Designing an antibody Fv against a phage T4 protein

One aspartate stands out on the helical surface of this target, the uncharacterized 14.6 kDa protein from the mobD-ri intergenic region of phage T4. In the starting design, an arginine and two tyrosines from the antibody converge on it.

Target sequence: MKFSDFSQSGKPSKADEYLGLLMAAQAYFHSAHFETKSYARHKAYDFIFSELPDLIDKFGEQYLGYSGRKYTPSIPDASKLPTDTIKMIDRILDQSNSIYKEMPPAIQSTIDDITGMFYQSKYLLSLE

Starting Fv: VH: QVQLQESGPGLVKPSETLSLTCTVSGFTYTYPVSHWVRQAPGKGLEWLGVIYVSGRTHYNTPFTSRLTISVDTSKNQFSLKLSSVTAADTAVYYCAREGLRHLEHWGQGTLVTVSS VL: EIVLTQSPDFQSVTPKEKVTITCRASQSVSKYLHWYQQKPDQSPKLLIKHATELASGIPSRFSGSGSGTDFTLTINSLEAEDAATYYCQQRYSYPYTFGQGTKLEIK

The predicted pose of the binder on its target:
């Protein structure tokens, strides 16, 4: 058995796409943090991009360890992301749900942490 | 600051359902991750389960058939029901809220005794 | 289920001494292990998160180390107020689990 046999993939899995979306979200919400004139939104976006690195790392390490796969790069182009930050959060939540049931308990725990952070973020963004 | 307070009957008869409510006050937000933990007298901590704002729950293995955790966002409360209790379910019950991937906010605990 | 085994179960310690408590996981939990302190008749309090990160307001005499399966909580120069029961908890995988606890008493 060769290393390449376990890490080969021509197409990104749904988990690769999810991880790519999360990585894109870090820059996305950092940009939103700079663009907003609302102090409340400024702080909410700071919360999001500050919490994401550890969550991305945990998910990626658990997923690659569980699957035995090499990461297949799948970071979406910025032009294909919603301009509305709530719609961006909803897209992330939808992709979280689409992969949840097939994951083992360790990864489900991490997806729950990610979705919990984004639900809290929607609440923070609802404040004035 | 967040404050949590458990409430419910302190005495429950064997075979009945233990029912507790955790009321959250202070800084309130809609989507906390909420946990129940218990501690039998003189024993260690036991994680019971978690509920997310989505309604998604996970329960510790021994409790999957007897435990229900629920949330009422309109009252800023979450609840625990444990059916078919025995003396082994006598414990201090804590509600706890997650502070970003760790249990940071704890209620003061409430003792529930299961006795005839 | 990931079992956490603490050592020792009980320790009687002289003030000012160094105390070491270990937590061993039955499988890797990476860095996702936390330490809690519980004083008599009180709720648990977070001491260390992610194996090594001191929680806000916790004195610098507390420290944590380890990764994977072997973790250590250290109290440098024990104080009387540190008499408590200490628990490790893993947050790596459902179900979340606690160690059995280590009770520290002051001589």
């Amino acid at each position: 058995m060769k290393f390449s046999d376990f890490s080969q993939s021509g197409k990104p899995s749904k988990a690769d796409e999810y991880l790519g979306l999360l990585m894109a979200a870090q820059a996305y919400f950092h940009s939103a943090h700079f663009e907003t004139k609302s102090y409340a939104r400024h702080k909410a976006y700071d919360f999001i991009f500050s919490e994401l690195p550890d969550l991305i790392d945990k998910f990626g390490e658990q997923y690659l360890g569980y699957s035995g796969r090499k990461y297949t790069p799948s970071i979406p182009d910025a032009s294909k992301l919603p301009t509305d930050t709530i719609k961006m959060i909803d897209r992330i939540l939808d992709q979280s749900n689409s992969i949840y049931k097939e994951m083992p308990p360790a990864i489900q725990s991490t997806i729950d942490d990610i979705t919990g952070m984004f639900y809290q973020s929607k609440y923070l963004l609802s404040l004035e | 600051q967040v404050q949590l307070q458990e409430s419910g009957p302190g005495l429950v008869k064997p075979s009945e359902t233990l029912s507790l409510t955790c009321t959250v006050s202070g800084f309130t937000y809609t989507y906390p991750v909420s946990h129940w933990v218990r501690q039998a007298p003189g024993k260690g901590l036991e994680w019971l389960g978690v509920i997310y704002v989505s309604g998604r729950t996970h329960y510790n293995t021994p409790f999957t058939s007897r435990l229900t955790i629920s949330v009422d966002t309109s009252k800023n409360q979450f609840s625990l029901k444990l059916s078919s209790v025995t003396a082994a379910d006598t414990a201090v019950y804590y509600c706890a809220r997650e502070g970003l991937r760790h249990l940071e906010h704890w209620g003061q605990g409430t003792l529930v005794t299961v006795s005839s | 289920e990931i079992v956490l085994t603490q050592s020792p179960d009980f320790q009687s310690v002289t003030p000012k001494e160094k105390v070491t408590i270990t937590c061993r996981a039955s499988q890797s939990v990476s860095k996702y292990l936390h330490w809690y302190q519980q004083k008599p008749d009180q709720s648990p309090k977070l001491l260390i998160k992610h194996a090594t990160e001191l929680a806000s307001g916790i004195p610098s005499r507390f420290s944590g180390s380890g990764s994977g399966t072997d973790f250590t909580l250290t109290i440098n120069s024990l104080e009387a107020e540190d008499a408590a029961t200490y628990y490790c908890q893993q947050r790596y995988s459902y179900p979340y689990t606690f160690g059995q606890g280590t009770k520290l008493e002051i001589k």

All structures and binding outcomes here are computed, and none has been measured. H: and L: mark the binder's heavy and light chains, while target residues have no prefix, so that aspartate is D112. Numbering is sequential along each chain. Each step edits the best design so far, called the reference, and is judged against it.

1. H:Y52E + L:Y94S ranks far lower than the starting design. Both tyrosines meet D112 in the reference: H:Y52 lies against it, and L:Y94 hydrogen-bonds to it while covering Q108 and S109. The edited Fv cannot be placed reliably. Losing two rings and bringing a carboxylate toward an aspartate are both plausible costs, but their shares cannot be separated.

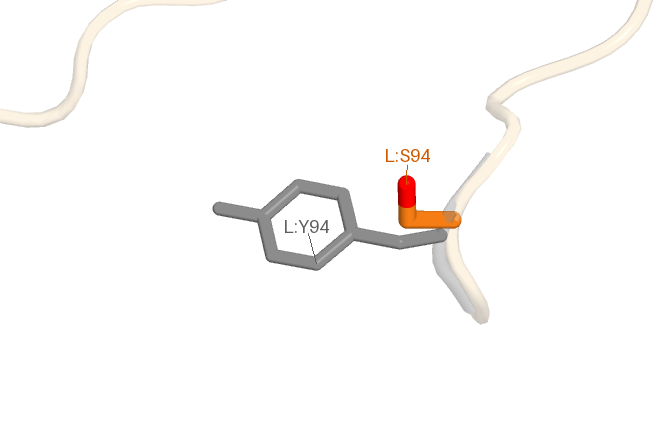
L:Y94S has no target residue near enough to draw; close-ups show old side chains in gray, new ones in orange and target residues in blue. Each close-up shows one of several predicted models, with close polar atoms joined by dashes; some don't hold up in repeat predictions, and the text doesn't count them.

2. H:H58I is predicted to be severely damaging. This CDR-H2 histidine hydrogen-bonds to Y100, which an isoleucine side chain cannot do. The lost polar contact or the branched shape may be responsible, though no dependable pose emerges to show which.

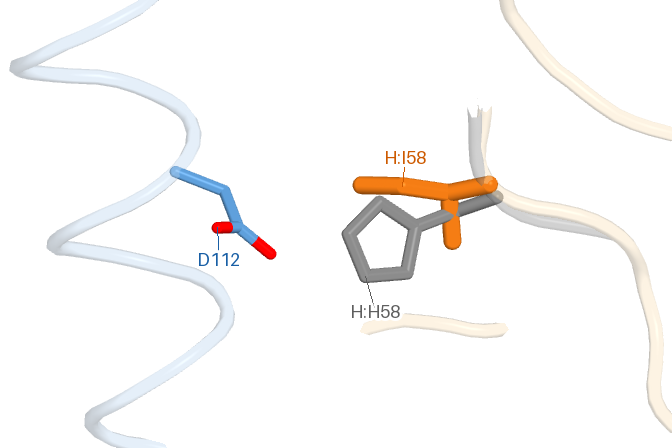
H:H58I beside target D112, with the old binder overlaid on the new pose.

3. H:T28P + H:Y29I is predicted to be tolerated, with no gain to carry forward. In CDR-H1, the backbone hydrogen bond from H:T28 to Y123 gives way to a glancing proline contact, and isoleucine loses the tyrosine's packing on Y123. These contacts may be dispensable, or offset by new ones from CDR-H3.

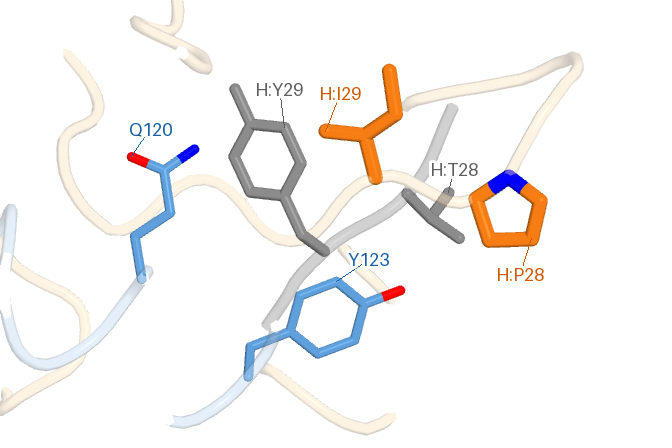
H:T28P + H:Y29I with target Q120 and Y123.

4. L:S93W is far inferior by the score. The small CDR-L3 serine sits against A106 and hydrogen-bonds to its backbone. Tryptophan yields no trustworthy pose, probably because such a close approach to the helix leaves no room for an indole.

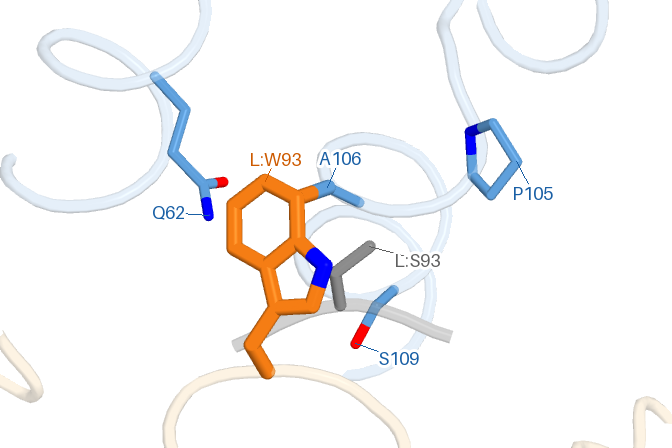
L:S93W among target Q62, P105, A106 and S109.

5. H:R101K + L:Y96Q probably ranks lower, so the reference stands. In CDR-H3, lysine still touches E51 but lacks the arginine's salt bridge. In CDR-L3, glutamine keeps neither the tyrosine's hydrogen bond nor its packing with S109. Conserving a charge or a polar group does not guarantee the same contact.

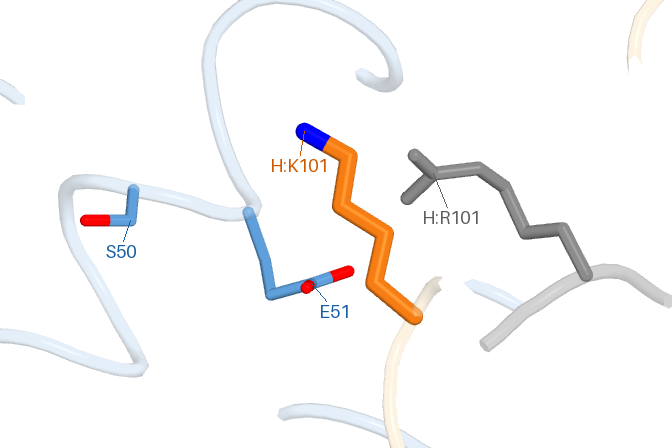
H:R101K near target S50 and E51, with the old binder overlaid on the new pose.

6. H:Y31F ranks about level and is not kept. This CDR-H1 tyrosine only grazes Q120, and phenylalanine finds no consistent partner, suggesting that the hydroxyl contributes little.

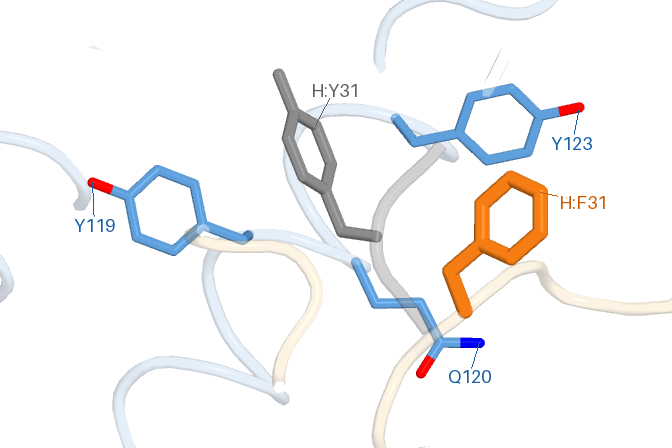
H:Y31F with target Y119, Q120 and Y123.

7. H:S54N ranks slightly higher and becomes the reference. Both serine and asparagine rest against Y119 from CDR-H2, so the contacts do not explain the small gain.

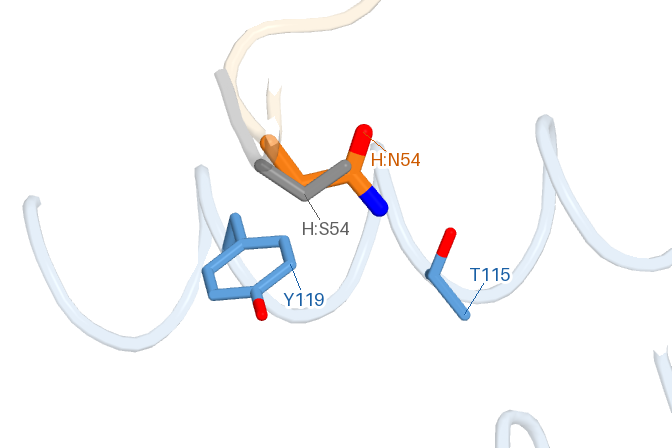
H:S54N beside target T115 and Y119.

8. H:T30E + H:P32Y leaves the ranking essentially unchanged and is dropped. Glutamate lies against Y123 where threonine brushed Q120, while tyrosine gives up the proline's packing on G116 and Q120. H:Y31 reaches Y119 as H:V53 and H:N54 leave it, which looks like an even exchange.

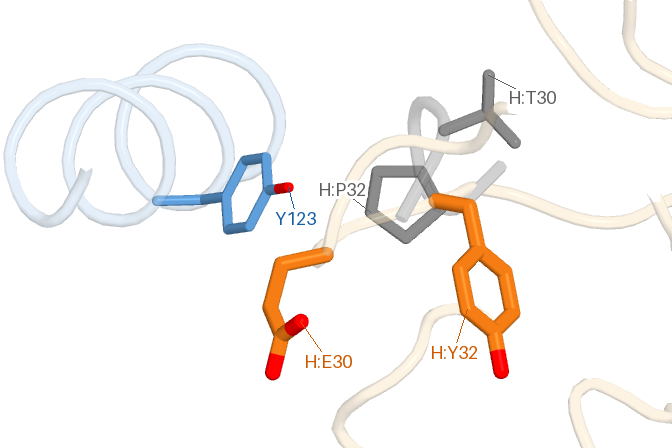
H:T30E + H:P32Y near target Y123, with the old binder overlaid on the new pose.

9. H:R56N + H:H58F is predicted to be highly damaging. In the reference, the CDR-H2 arginine forms a salt bridge with D112, hydrogen-bonds to N97 and lies against Y100. The histidine bonds to Y100 and touches Q108. Asparagine lacks arginine's reach and charge, and phenylalanine lacks histidine's nitrogens, so either could explain why no reliable pose remains.

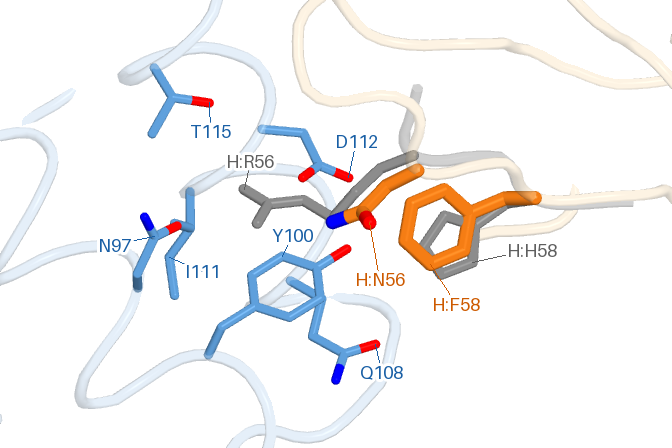
H:R56N + H:H58F with target N97, Y100, Q108 and D112.

10. With H:T30G + L:Y92D, the design ranks far lower. H:T30 only skims Q120, whereas L:Y92 in CDR-L3 packs against Q62 and bonds to it through the backbone. The new complex is too uncertain to read. Replacing that ring with a short acid is the likelier cause, though it is not tested alone.

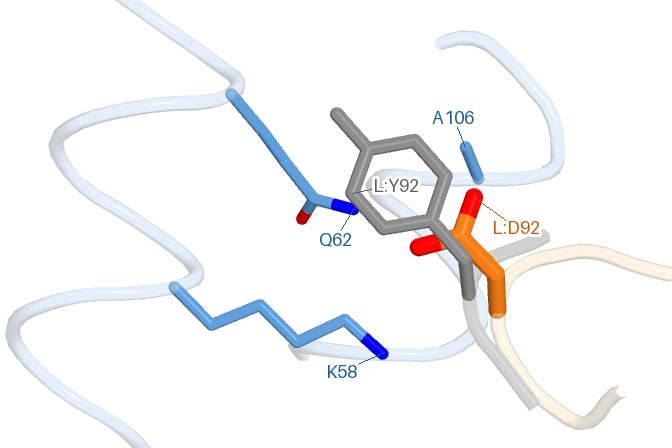
L:Y92D with target K58, Q62 and A106.

11. H:Y52N + L:R91D is greatly inferior by the score. Asparagine touches and hydrogen-bonds to D112, but the tyrosine's bond to D113 is gone. In CDR-L3, aspartate loses the backbone bond to K58 and only brushes K58 and S109, while L:Y92 and L:Y96 also shed contacts. An added acid may be poorly suited to a surface bearing D112 and D113.

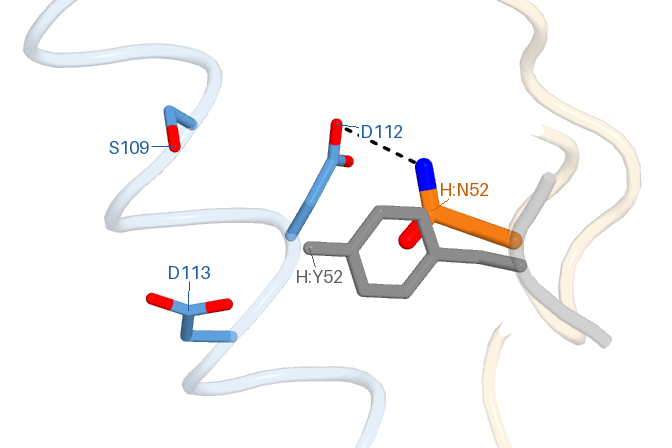
H:Y52N facing target S109, D112 and D113.

12. H:Y31S ranks lower. Neither residue holds a steady target contact in this comparison, so direct contacts offer no explanation. Elsewhere, L:Y94 loses its packing on Q108 and L:Y96 its packing on S109. Since phenylalanine is tolerated in step 6, a ring here may help shape the loop or seat the Fv.

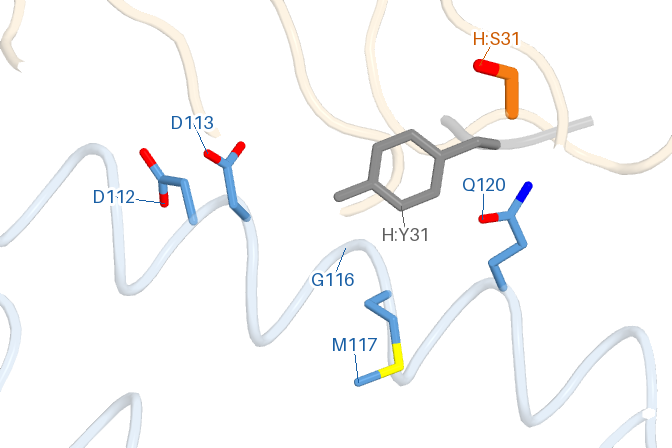
H:Y31S with target D113, G116, M117 and Q120.

13. H:T30G + H:L100K is predicted to be slightly advantageous, and both edits carry forward. Glycine grazes Q120 just as threonine does. In CDR-H3, a leucine in marginal contact with F47 and Q120 becomes a lysine salt-bridged to E51, and H:R101 regains its own bridge there. Charge pairing is a reasonable, unisolated explanation. The result also points further toward L:Y92D as the problem in step 10.

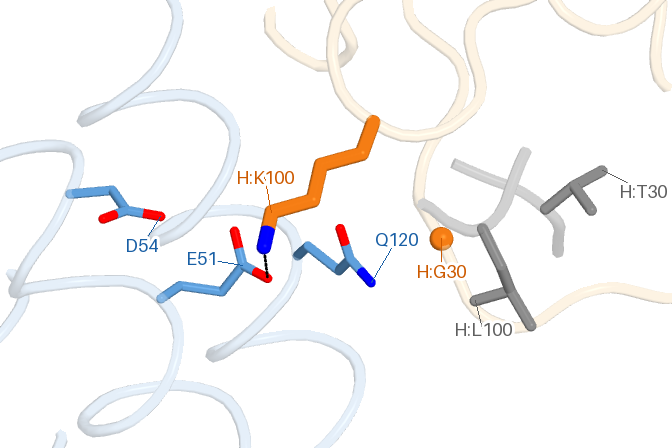
H:T30G + H:L100K with target E51, D54 and Q120, the old binder overlaid on the new pose.

14. L:Y94N + L:Y96Q ranks far lower. L:Y94 spans P105, Q108 and S109 and hydrogen-bonds to D112, while asparagine merely brushes P105 and S109. Glutamine again loses the hold of L:Y96 on S109. Amides apparently cannot replace this pair of broad rings tipped with hydroxyls.

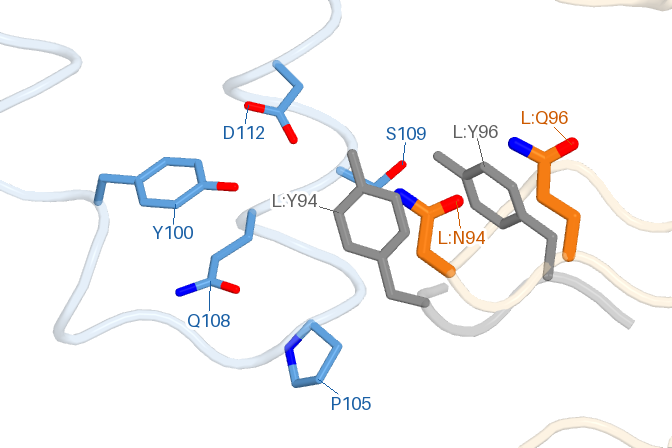
L:Y94N + L:Y96Q with target P105, Q108, S109 and D112.

15. H:N54G + H:R101S is slightly superior by the score, giving a new reference. Glycine retains only a trace of the Y119 contact, and serine loses the arginine's contacts with E51 and D113. Meanwhile, H:Y52 gains packing and a hydrogen bond with D113. Perhaps H:K100 suffices for E51, and smaller side chains let the tyrosine settle in.

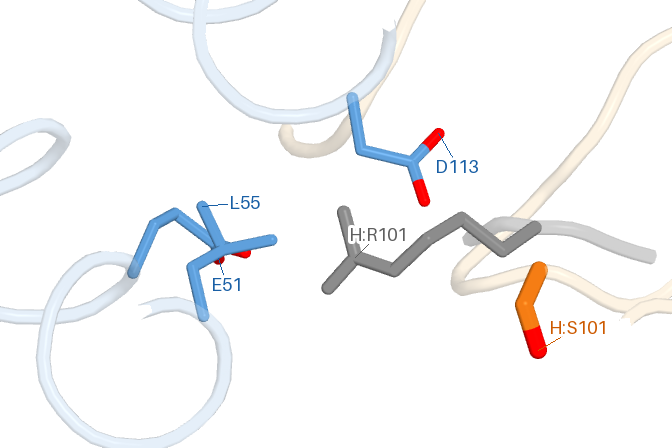
H:R101S with target E51, L55 and D113.

16. H:P32N is predicted to be tolerated but no better, so proline stays. Asparagine turns a faint Q120 contact into a hydrogen bond. That bond may do little more than replace bonds both amides would make to water.

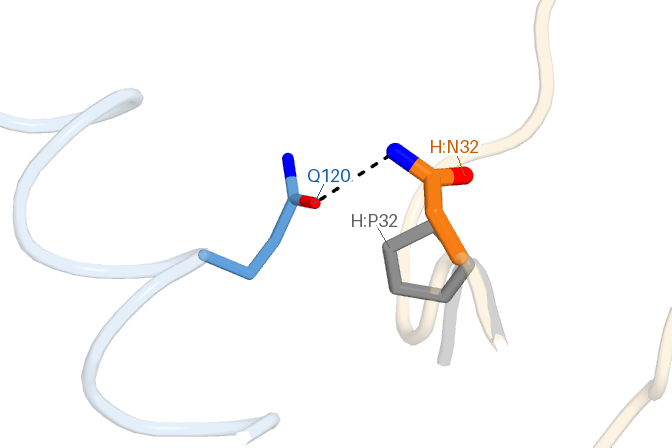
H:P32N beside target Q120.

17. H:G54Y is about equal by the score and is not adopted. Where glycine hardly reaches Y119, tyrosine covers T115, G116 and Y119 and hydrogen-bonds to T115. However, H:V53 leaves Y119, and H:R56 loses its N97 bond and trades packing on Y100 for a hydrogen bond. Disturbing these neighbours may cancel the benefit.

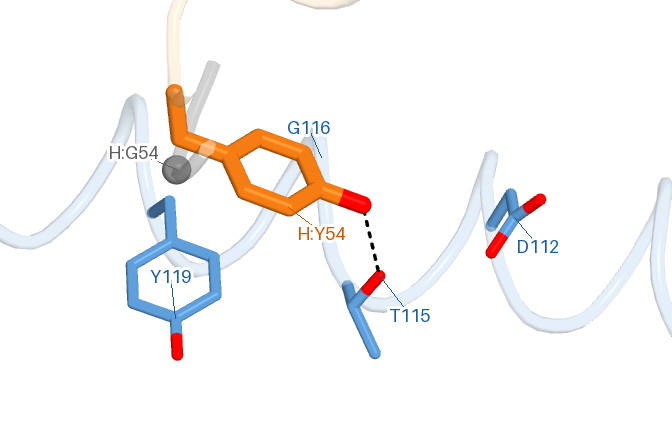
H:G54Y with target D112, T115, G116 and Y119.

18. H:Y52S + H:V53N ranks slightly lower. Serine still touches D112 but loses the tyrosine's packing and hydrogen bond with D113, while asparagine rests on Y119 as valine does. The modest penalty suggests that losing the H:Y52 ring does not by itself explain steps 1 and 11.

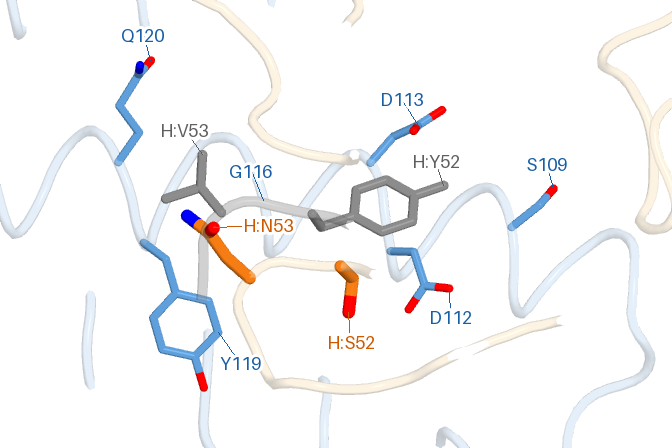
H:Y52S + H:V53N with target D112, D113, G116 and Y119.

19. H:G30T + H:V53P ranks higher and becomes the reference. The restored threonine has no consistent contact, where glycine skimmed F47 and Q120. Proline exchanges the valine's packing on Y119 for G116 and Q120, and H:Y52 loses its bond to D113. A compact, rigid ring may suit the shallow surface over a helical glycine, although the two edits are not separated.

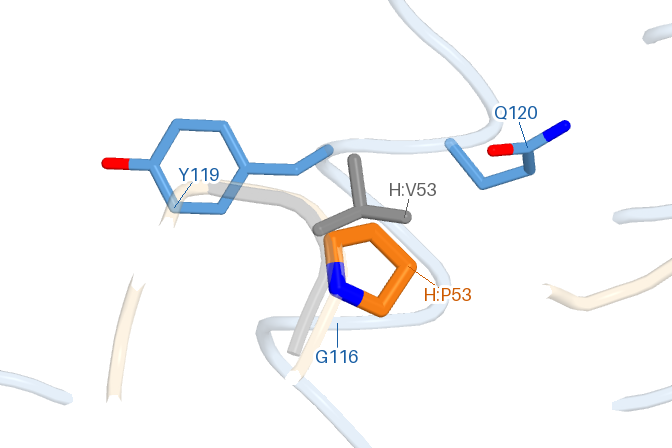
H:V53P against target G116, Y119 and Q120.

The best design is the one from step 19, carrying H:V53P + H:S54G + H:L100K + H:R101S relative to the start. It ranks far higher than the starting Fv, and its interface is modelled with confidence.

Final Fv: VH: QVQLQESGPGLVKPSETLSLTCTVSGFTYTYPVSHWVRQAPGKGLEWLGVIYPGGRTHYNTPFTSRLTISVDTSKNQFSLKLSSVTAADTAVYYCAREGKSHLEHWGQGTLVTVSS VL: EIVLTQSPDFQSVTPKEKVTITCRASQSVSKYLHWYQQKPDQSPKLLIKHATELASGIPSRFSGSGSGTDFTLTINSLEAEDAATYYCQQRYSYPYTFGQGTKLEIK

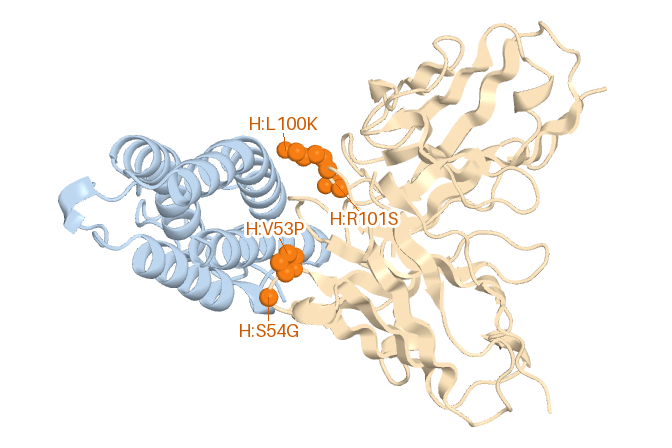
The whole final complex, with the target in pale blue, the binder in pale orange and side chains that differ from the start as orange spheres.

The predictions favor a binder that surrounds S109, D112 and D113 with aromatic and basic side chains. In CDR-H2, that means a long cation at H:R56 reaching D112, N97 and Y100, with H:Y52 and the polar ring of H:H58 alongside. In CDR-L3, it means L:R91 paired with D113, tyrosines at L:Y92, L:Y94 and L:Y96, and a small hydrogen-bonding residue at L:S93 against A106. Much of this evidence comes from paired edits, so it supports the group more firmly than each member.

Around that core, the favored combination has a lysine at H:K100 for E51, a compact ring at H:P53 over G116, and an aromatic at H:Y31, which ends up against F47, M117 and Q120. The other CDR-H1 positions tried are more permissive, as is H:G54, and extra contacts there need not improve predicted binding. The changes to avoid are acids facing the aspartate pair, bulk against A106, and short polar replacements for the CDR-L3 tyrosines.